Interviewer: The target is an arrestin-like N-terminal domain-containing protein from Planctomycetia: MQFDPLISIRLDLADREYQSGDILECEYQIDAVESEEMHAVEAAVLWYTSGKGDEDQGIHYYQRETRKSRHLDQPDLRVLTHFTTTLPNSPFSYEGTNLKIQWCVRVRILIQRDGPNLREYIHDQGFQLHRLPLLQS

The starting nanobody, numbered sequentially, is: QVQLQESGGGLVQPGGSLRLSCAASGTITDDNSFGWYRQAPGKERELVASILPGDETDYAESVEGRFTISRDNVKNTLYLQMNSLKPEDTAMYYCRDLTPLSWGQGTQVTVSS

Structure prediction before any mutation:
């Protein structure tokens, strides 16, 4: 019996409310998959617009590991992984009637199980990025 | 959200070639990730190829060496070059933006005598 992989993402702030210039700390791990089935894992901090108006997107932080990237002893791609990134001054999260700007941490994995097919799994953990007011403590 | 429209599908004999195109309405940069997927009748949609930041690529084992994913950031277009086509490659092919996670409408590829 095979189960879908379980992707866990945890951010350092429990309310997931950040201000520009904050350091975002993230931990992630993958479960319910064998180490040898993992082909690749990617983690990204990204934003995109939705709704009416201009379509735009961006990637603020990106990392990737693969089983065969260096032909060395293969790391276990499932283990708890930690990264940090300093959040930018723009764009800010926005929830309007005609436009939304959404930020998330995304973990995307590729697994190869029985056969030649690659299977893809994605989990997003949303957060809010707010403008840091000057002279406010 | 980025709008995606696939084209270039059709009927082709085994051993033939096709080039699929996916036109994107929004801005594409080298940092954006995209994928080509396919779904055959009675099967689940599967990843065929992806192109990632720094032009890193992934291919399903079933197509490696025969298919090539690429992008043209000036034309905002994603491509899938498919060579040495086999009947098993018959499917509806979809492109997908991996930032807002949006799908195209699909283009049919049929490989038959």
């Amino acid at each position: 019996m095979q189960f879908d992989p379980l992707i866990s993402i945890r951010l350092d702030l429990a309310d997931r409310e950040y201000q520009s210039g904050d350091i975002l700390e993230c931990e992630y791990q993958i479960d319910a998959v064998e180490s040898e089935e993992m082909h690749a894992v990617e983690a990204a901090v990204l934003w995109y617009t939705s709704g009416k108006g201009d379509e735009d997107q961006g990637i603020h932080y990106y990392q990737r590991e693969t089983r065969k990237s260096r032909h060395l002893d293969q790391p276990d791609l499932r283990v708890l992984t930690h990264f940090t990134t300093t959040l930018p001054n723009s764009p800010f999260s926005y929830e309007g009637t005609n436009l939304k700007i959404q930020w998330c941490v995304r973990v995307r994995i590729l697994i190869q199980r029985d056969g030649p097919n690659l299977r893809e799994y994605i989990h997003d953990q949303g957060f809010q990025l707010h403008r840091l007011p000057l002279l406010q403590s | 959200q980025v709008q995606l429209q696939e084209s270039g599908g059709g009927l082709v004999q085994p051993g033939g070639s096709l080039r699929l195109s996916c036109a994107a309405s929004g801005t594409i940069t080298d940092d954006n990730s995209f994928g080509w997927y396919r779904q055959a009748p009675g099967k689940e949609r599967e990843l065929v190829a992806s192109i990632l930041p720094g032009d890193e690529t992934d291919y399903a084992e079933s197509v490696e060496g025969r298919f090539t994913i690429s992008r043209d950031n000036v034309k905002n277009t994603l491509y899938l070059q498919m060579n040495s086509l086999k009947p098993e490659d018959t499917a509806m092919y979809y492109c997908r933006d991996l930032t807002p996670l949006s799908w195209g409408q699909g283009t049919q590829v049929t490989v038959s005598s």

Designer: All structures and effects on binding here are computed predictions, not measurements.

Interviewer: The first round is L101→H, in the binder's CDR3. The leucine rests against target R106 and I122. What happens?

Designer: The modelled interface deteriorates sharply, and the binder has no reliable placement. Polar histidine probably cannot replace leucine against isoleucine and the hydrocarbon stem of arginine.

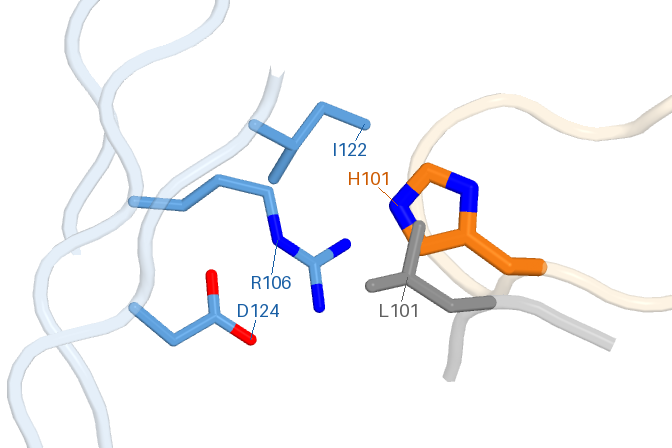
L101→H, with the old side chain gray, the new one orange, and target R106, I122 and D124 blue. Only one of the repeated predictions is pictured each time, with dashes for its possible hydrogen bonds; the description keeps to bonds found in a majority of the models.

Interviewer: Back on the starting design, what about G26→I/D97→A? The glycine grazes target E55, and the aspartate hydrogen-bonds to target Q57.

Designer: The pair is predicted to be tolerated, with no real gain, and is not kept. Isoleucine lies against target E55 and Q57, while alanine has no lasting contact. Binder N32 picks up a bond to Q57, so gains may offset losses.

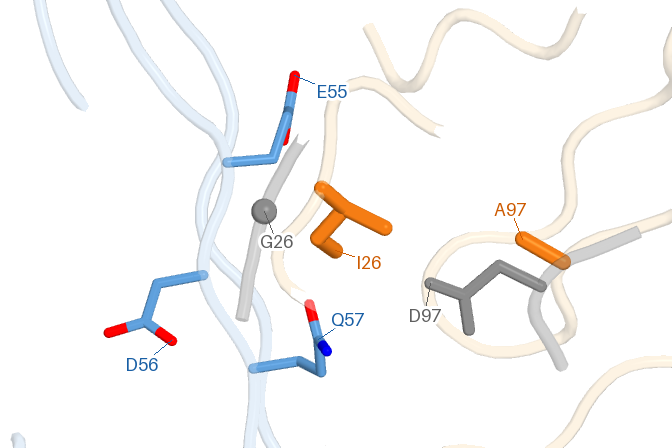
G26→I/D97→A beside target E55, D56 and Q57.

Interviewer: Next is D31→W/D58→T/Y59→I/L98→R. Binder D31 and Y59 skim target I59 and L118, respectively. D58 meets target H39, R64 and L110, and L98 meets target R106 and R108.

Designer: This is predicted to be severely damaging, leaving no trustworthy pose. An arginine beside two target arginines may be repelled, but any of the four changes could contribute.

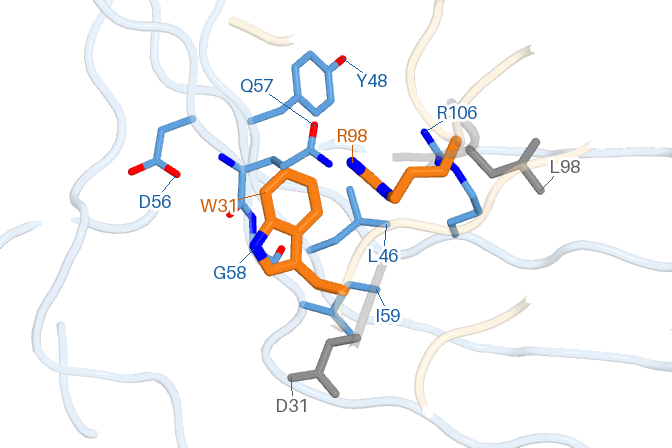
L98→R/D31→W laid onto the earlier pose, near target Q57, I59 and R106.

Interviewer: And T27→F/R96→S/D97→K/L101→Q? T27 brushes target Q57 and D97 bonds to it. R96 forms a salt bridge with target E120, and L101 covers target R106 and I122.

Designer: The modelled interface deteriorates greatly, with no dependable pose. Removing a salt bridge and a nonpolar contact together is a plausible cause.

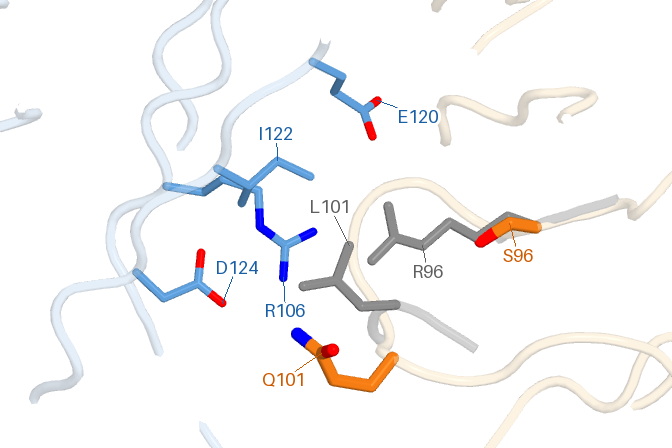
L101→Q/R96→S overlaid on the earlier pose, with target R106, E120 and I122.

Interviewer: What about D58→I alone, in CDR2? The aspartate hydrogen-bonds to target H39, pairs with R64 and touches L110, while sitting near the target's negative E42.

Designer: The modelled interface improves, making this the best design so far. Isoleucine settles against target L110 and L118, and the binder shifts. Binder S33 gains a bond to target E42 and N32 reaches target I59, though R96 loses its salt bridge. Nonpolar packing and relief of charge repulsion seem to outweigh the lost polar bonds.

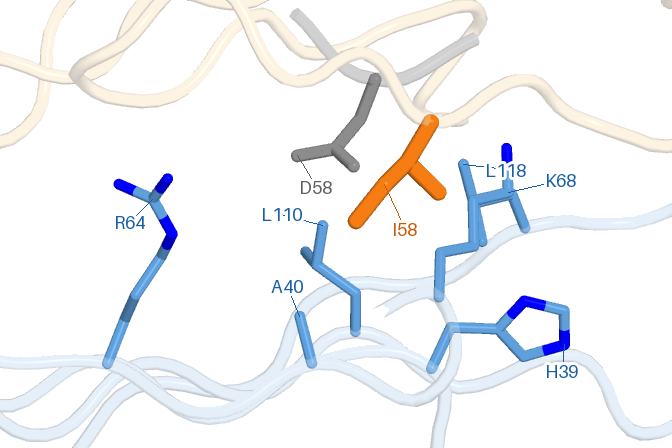
D58→I among target H39, R64, L110 and L118.

Interviewer: Building on that, how does T99→V/P100→T fare? The threonine leans on target Q57, the proline on target Y48 and R106.

Designer: It is predicted to be damaging and is dropped. Valine touches target Q57 and I59 and makes a backbone hydrogen bond to R106, but the new threonine only skims target Y48, E55 and Q57. Losing proline's packing may cost more than valine adds here.

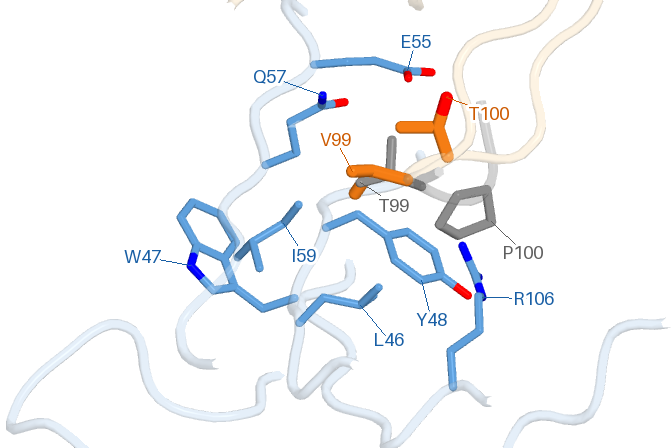
T99→V/P100→T near target Y48, Q57, I59 and R106.

Interviewer: In CDR1, N32 lies against target I59. What does N32→L do?

Designer: The modelled interface deteriorates, so asparagine stays. Leucine touches the same residue, and the contacts do not explain the decline.

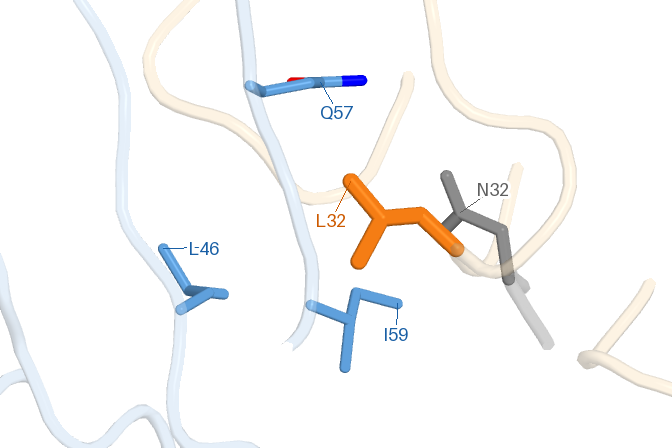
N32→L beside target L46, Q57 and I59.

Interviewer: The next round is I28→M/F34→Y, also in CDR1. Neither original residue touches the target consistently.

Designer: The pair is predicted to be advantageous and joins the best design so far. Neither new residue makes lasting contact either, though binder S102 gains a backbone hydrogen bond to target E55. An indirect effect on loop shape is possible, from either change or both.

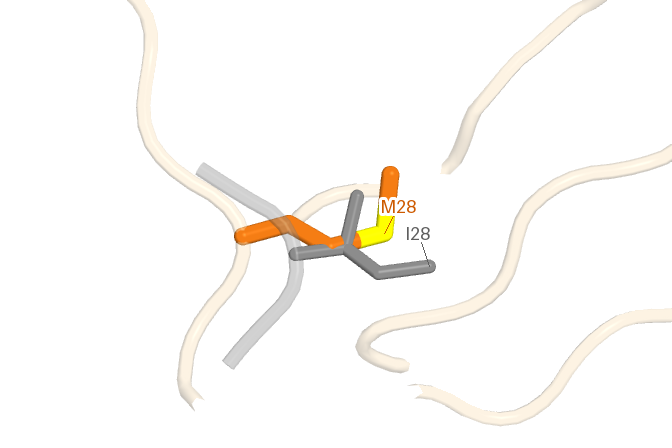
I28→M, with no target residue close enough to draw.

Interviewer: Now P53→E/E56→N/T99→I/S102→Y. P53 contacts target Y62 and R64, while E56 pairs with R64 and meets target T66 and K68. T99 touches target Q57 and I59, and S102 bonds to target E55.

Designer: The modelled interface deteriorates badly. Glutamate takes over the salt bridge to target R64, asparagine holds only T66, isoleucine adds L46, and tyrosine touches E55 without hydrogen bonding. Packing against target L110, R106 and Y48 is lost from binder L47, L98 and P100, respectively, which may outweigh the additions.

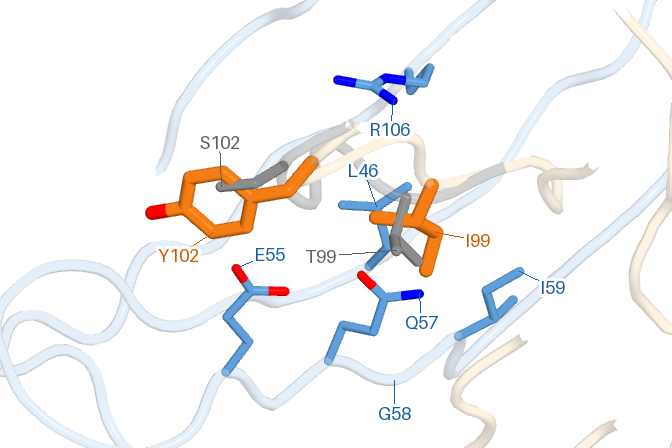
T99→I/S102→Y with target L46, E55, Q57 and I59.

Interviewer: What of D31→E/P53→R/E56→K/L98→A? D31 grazes target I59 and Y62, and P53 and E56 both engage target R64. L98 nestles among target I59, Y62, R106 and R108.

Designer: The set is predicted to be highly damaging, and no convincing pose emerges. Two positive side chains near target R64 could be repelled, and alanine probably leaves a gap where leucine sits.

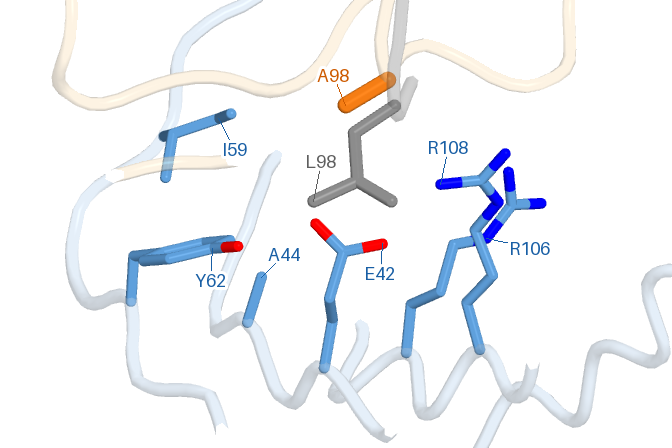
L98→A placed on the earlier pose, amid target I59, Y62, R106 and R108.

Interviewer: And S33→K/P53→L? The serine bonds to target E42. The proline rests on target Y62, with a backbone bond to R64.

Designer: Here the modelled interface deteriorates steeply. Leucine retains both of proline's partners, but lysine finds no stable partner, despite the acidic residue nearby. Binder N32 also loses target I59, and L98 loses target Y62. The larger side chains may disturb their neighbors' fit.

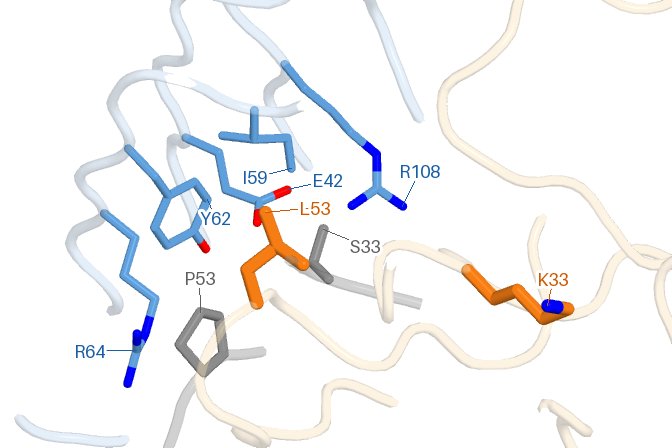
P53→L/S33→K near target E42, Y62 and R64.

Interviewer: Next comes N32→L/E56→F/T99→V/P100→T. N32 touches target I59, and E56 target R64, T66 and K68. T99 lies on target Q57 and I59, and P100 on target Y48 and R106.

Designer: The modelled interface improves, and all four enter the best design so far. Leucine spans target Q57, G58 and I59, while phenylalanine lies on R64 and T66. Valine contacts target L46, Y48, Q57 and I59, with a backbone bond to R106, and threonine sits against Y48 and Q57. Three of these changes appear in earlier rounds predicted to be damaging, so context seems to matter. They may fit better together, or with binder F56, M28 or Y34 present, but no single change can take the credit.

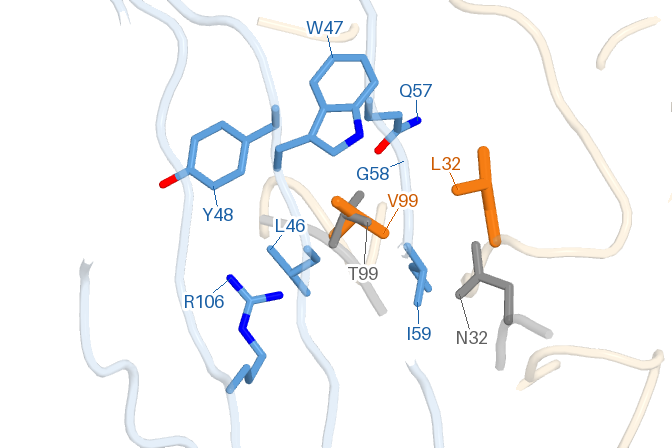
T99→V/N32→L against target L46, Y48, Q57, G58 and I59.

Interviewer: In that design, L101 sits against target R106 and I122. What does L101→F do?

Designer: It is predicted to be strongly damaging, with no reliable placement. Phenylalanine is nonpolar too, so hydrophobicity alone seems insufficient. Taken with histidine, this suggests the site suits a branched aliphatic chain better than a ring.

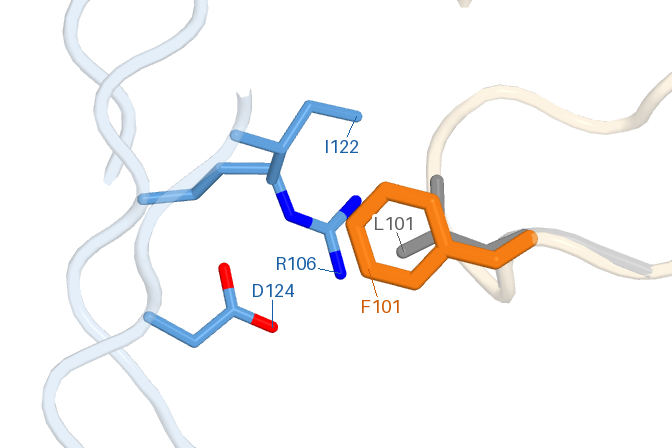
L101→F superimposed on the earlier pose, beside target R106, I122 and D124.

Interviewer: How about D31→I/S33→V/L98→D/T100→Y? D31 and S33 brush target I59, L98 has a backbone bond to target R106, and T100 touches target Y48 and Q57.

Designer: The modelled interface deteriorates markedly. The new isoleucine and valine make only glancing contact, while tyrosine adds packing and bonds to the target backbone at T49 and D56. Aspartate keeps the backbone bond but sits near the target's negative E120, and binder V99 loses target L46 and I59. Repulsion and disrupted packing may overwhelm tyrosine's additions.

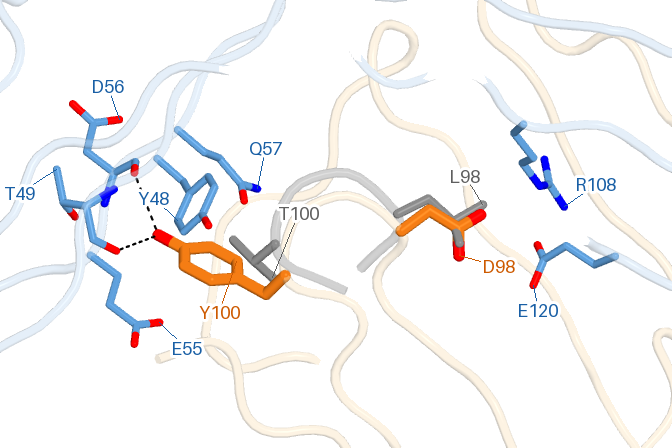
T100→Y/L98→D with target Y48, T49, D56 and E120.

Interviewer: Binder L32 lies along target Q57, G58 and I59. What happens with L32→H?

Designer: That is predicted to be damaging. Histidine hydrogen-bonds to target Q57 and rests against it, but gives up G58 and I59. In this setting, broader packing appears to be worth more than the new bond.

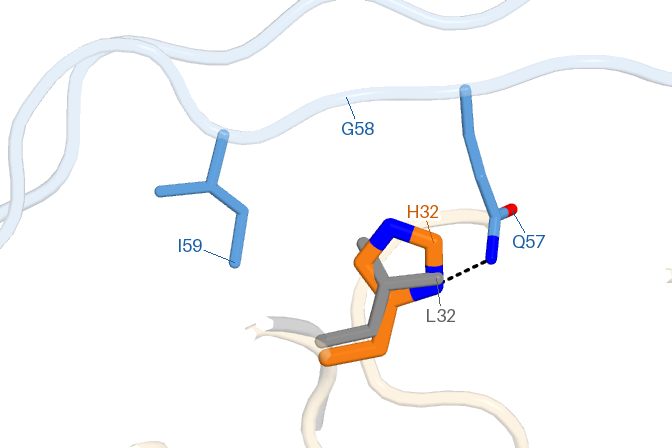
L32→H alongside target Q57, G58 and I59.

Interviewer: And F56→M/V99→N? The phenylalanine covers target R64 and T66, and the valine sits among target L46, Y48, Q57 and I59.

Designer: The modelled interface deteriorates drastically, leaving the pose uncertain. A polar amide probably suits valine's largely nonpolar site poorly, although losing the aromatic ring could matter too.

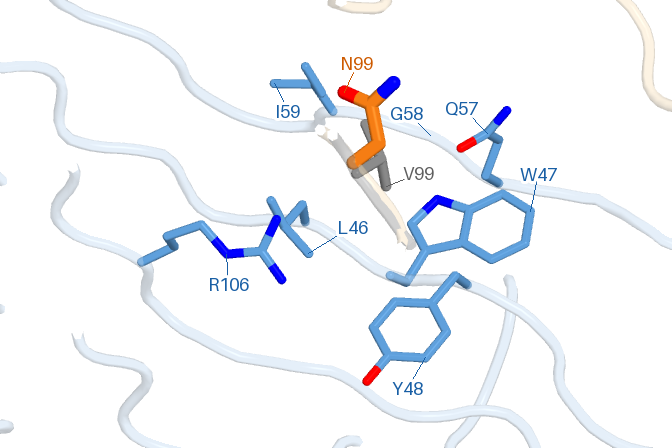
V99→N laid onto the earlier pose, among target L46, Y48, Q57 and I59.

Interviewer: What about Y59→L, where the binder's tyrosine only grazes target L118?

Designer: It is predicted to be tolerated but brings no gain, so tyrosine stays. Leucine makes similarly faint contact, suggesting a peripheral position, although binder L101 loses its contact with target I122.

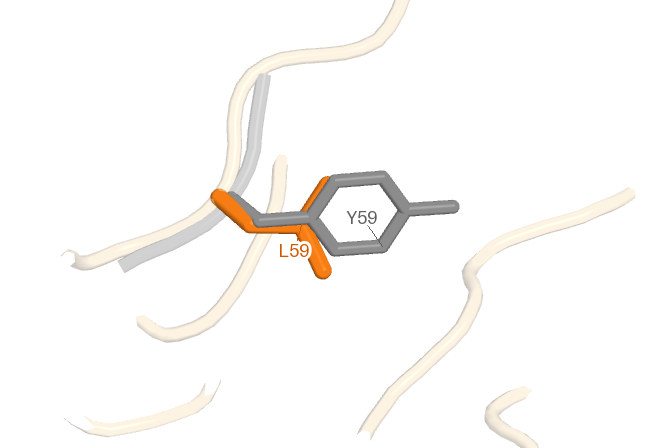
Y59→L, with no target residue near enough to show.

Interviewer: Which design is best overall?

Designer: The one carrying I28→M/N32→L/F34→Y/E56→F/D58→I/T99→V/P100→T. Its modelled interface improves greatly on the start and is predicted with confidence: QVQLQESGGGLVQPGGSLRLSCAASGTMTDDLSYGWYRQAPGKERELVASILPGDFTIYAESVEGRFTISRDNVKNTLYLQMNSLKPEDTAMYYCRDLVTLSWGQGTQVTVSS

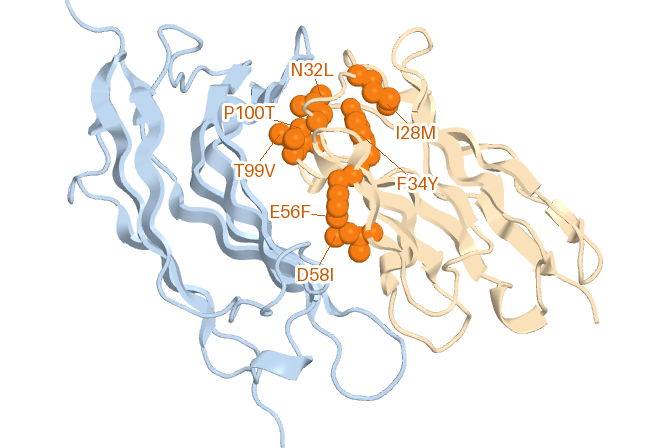
The final complex, with the target pale blue, the binder pale orange and the changed side chains as orange spheres.

Interviewer: So what does this target want from a binder?

Designer: The predictions favor well-fitted nonpolar side chains across the target's strands. Single changes give the clearest evidence: isoleucine at binder position 58 against target L110, and leucine at 101 against target R106 and I122. As a group, they also favor binder L32, V99 and T100 on the patch formed by target L46, Y48, Q57 and I59, with binder F56 over target R64 and T66.

Polar contacts accompany this packing, including binder Y37 and R96 with target E120, and binder S50 with target R108, though none is tested alone.

The predictions argue against rings at binder position 101 and histidine at 32. Less certainly, because the changes come in groups, they disfavor charge at 98, a polar amide at 99 and positive residues facing target R64. They favor preserving the packing of neighboring loops over adding a hydrogen bond at its expense.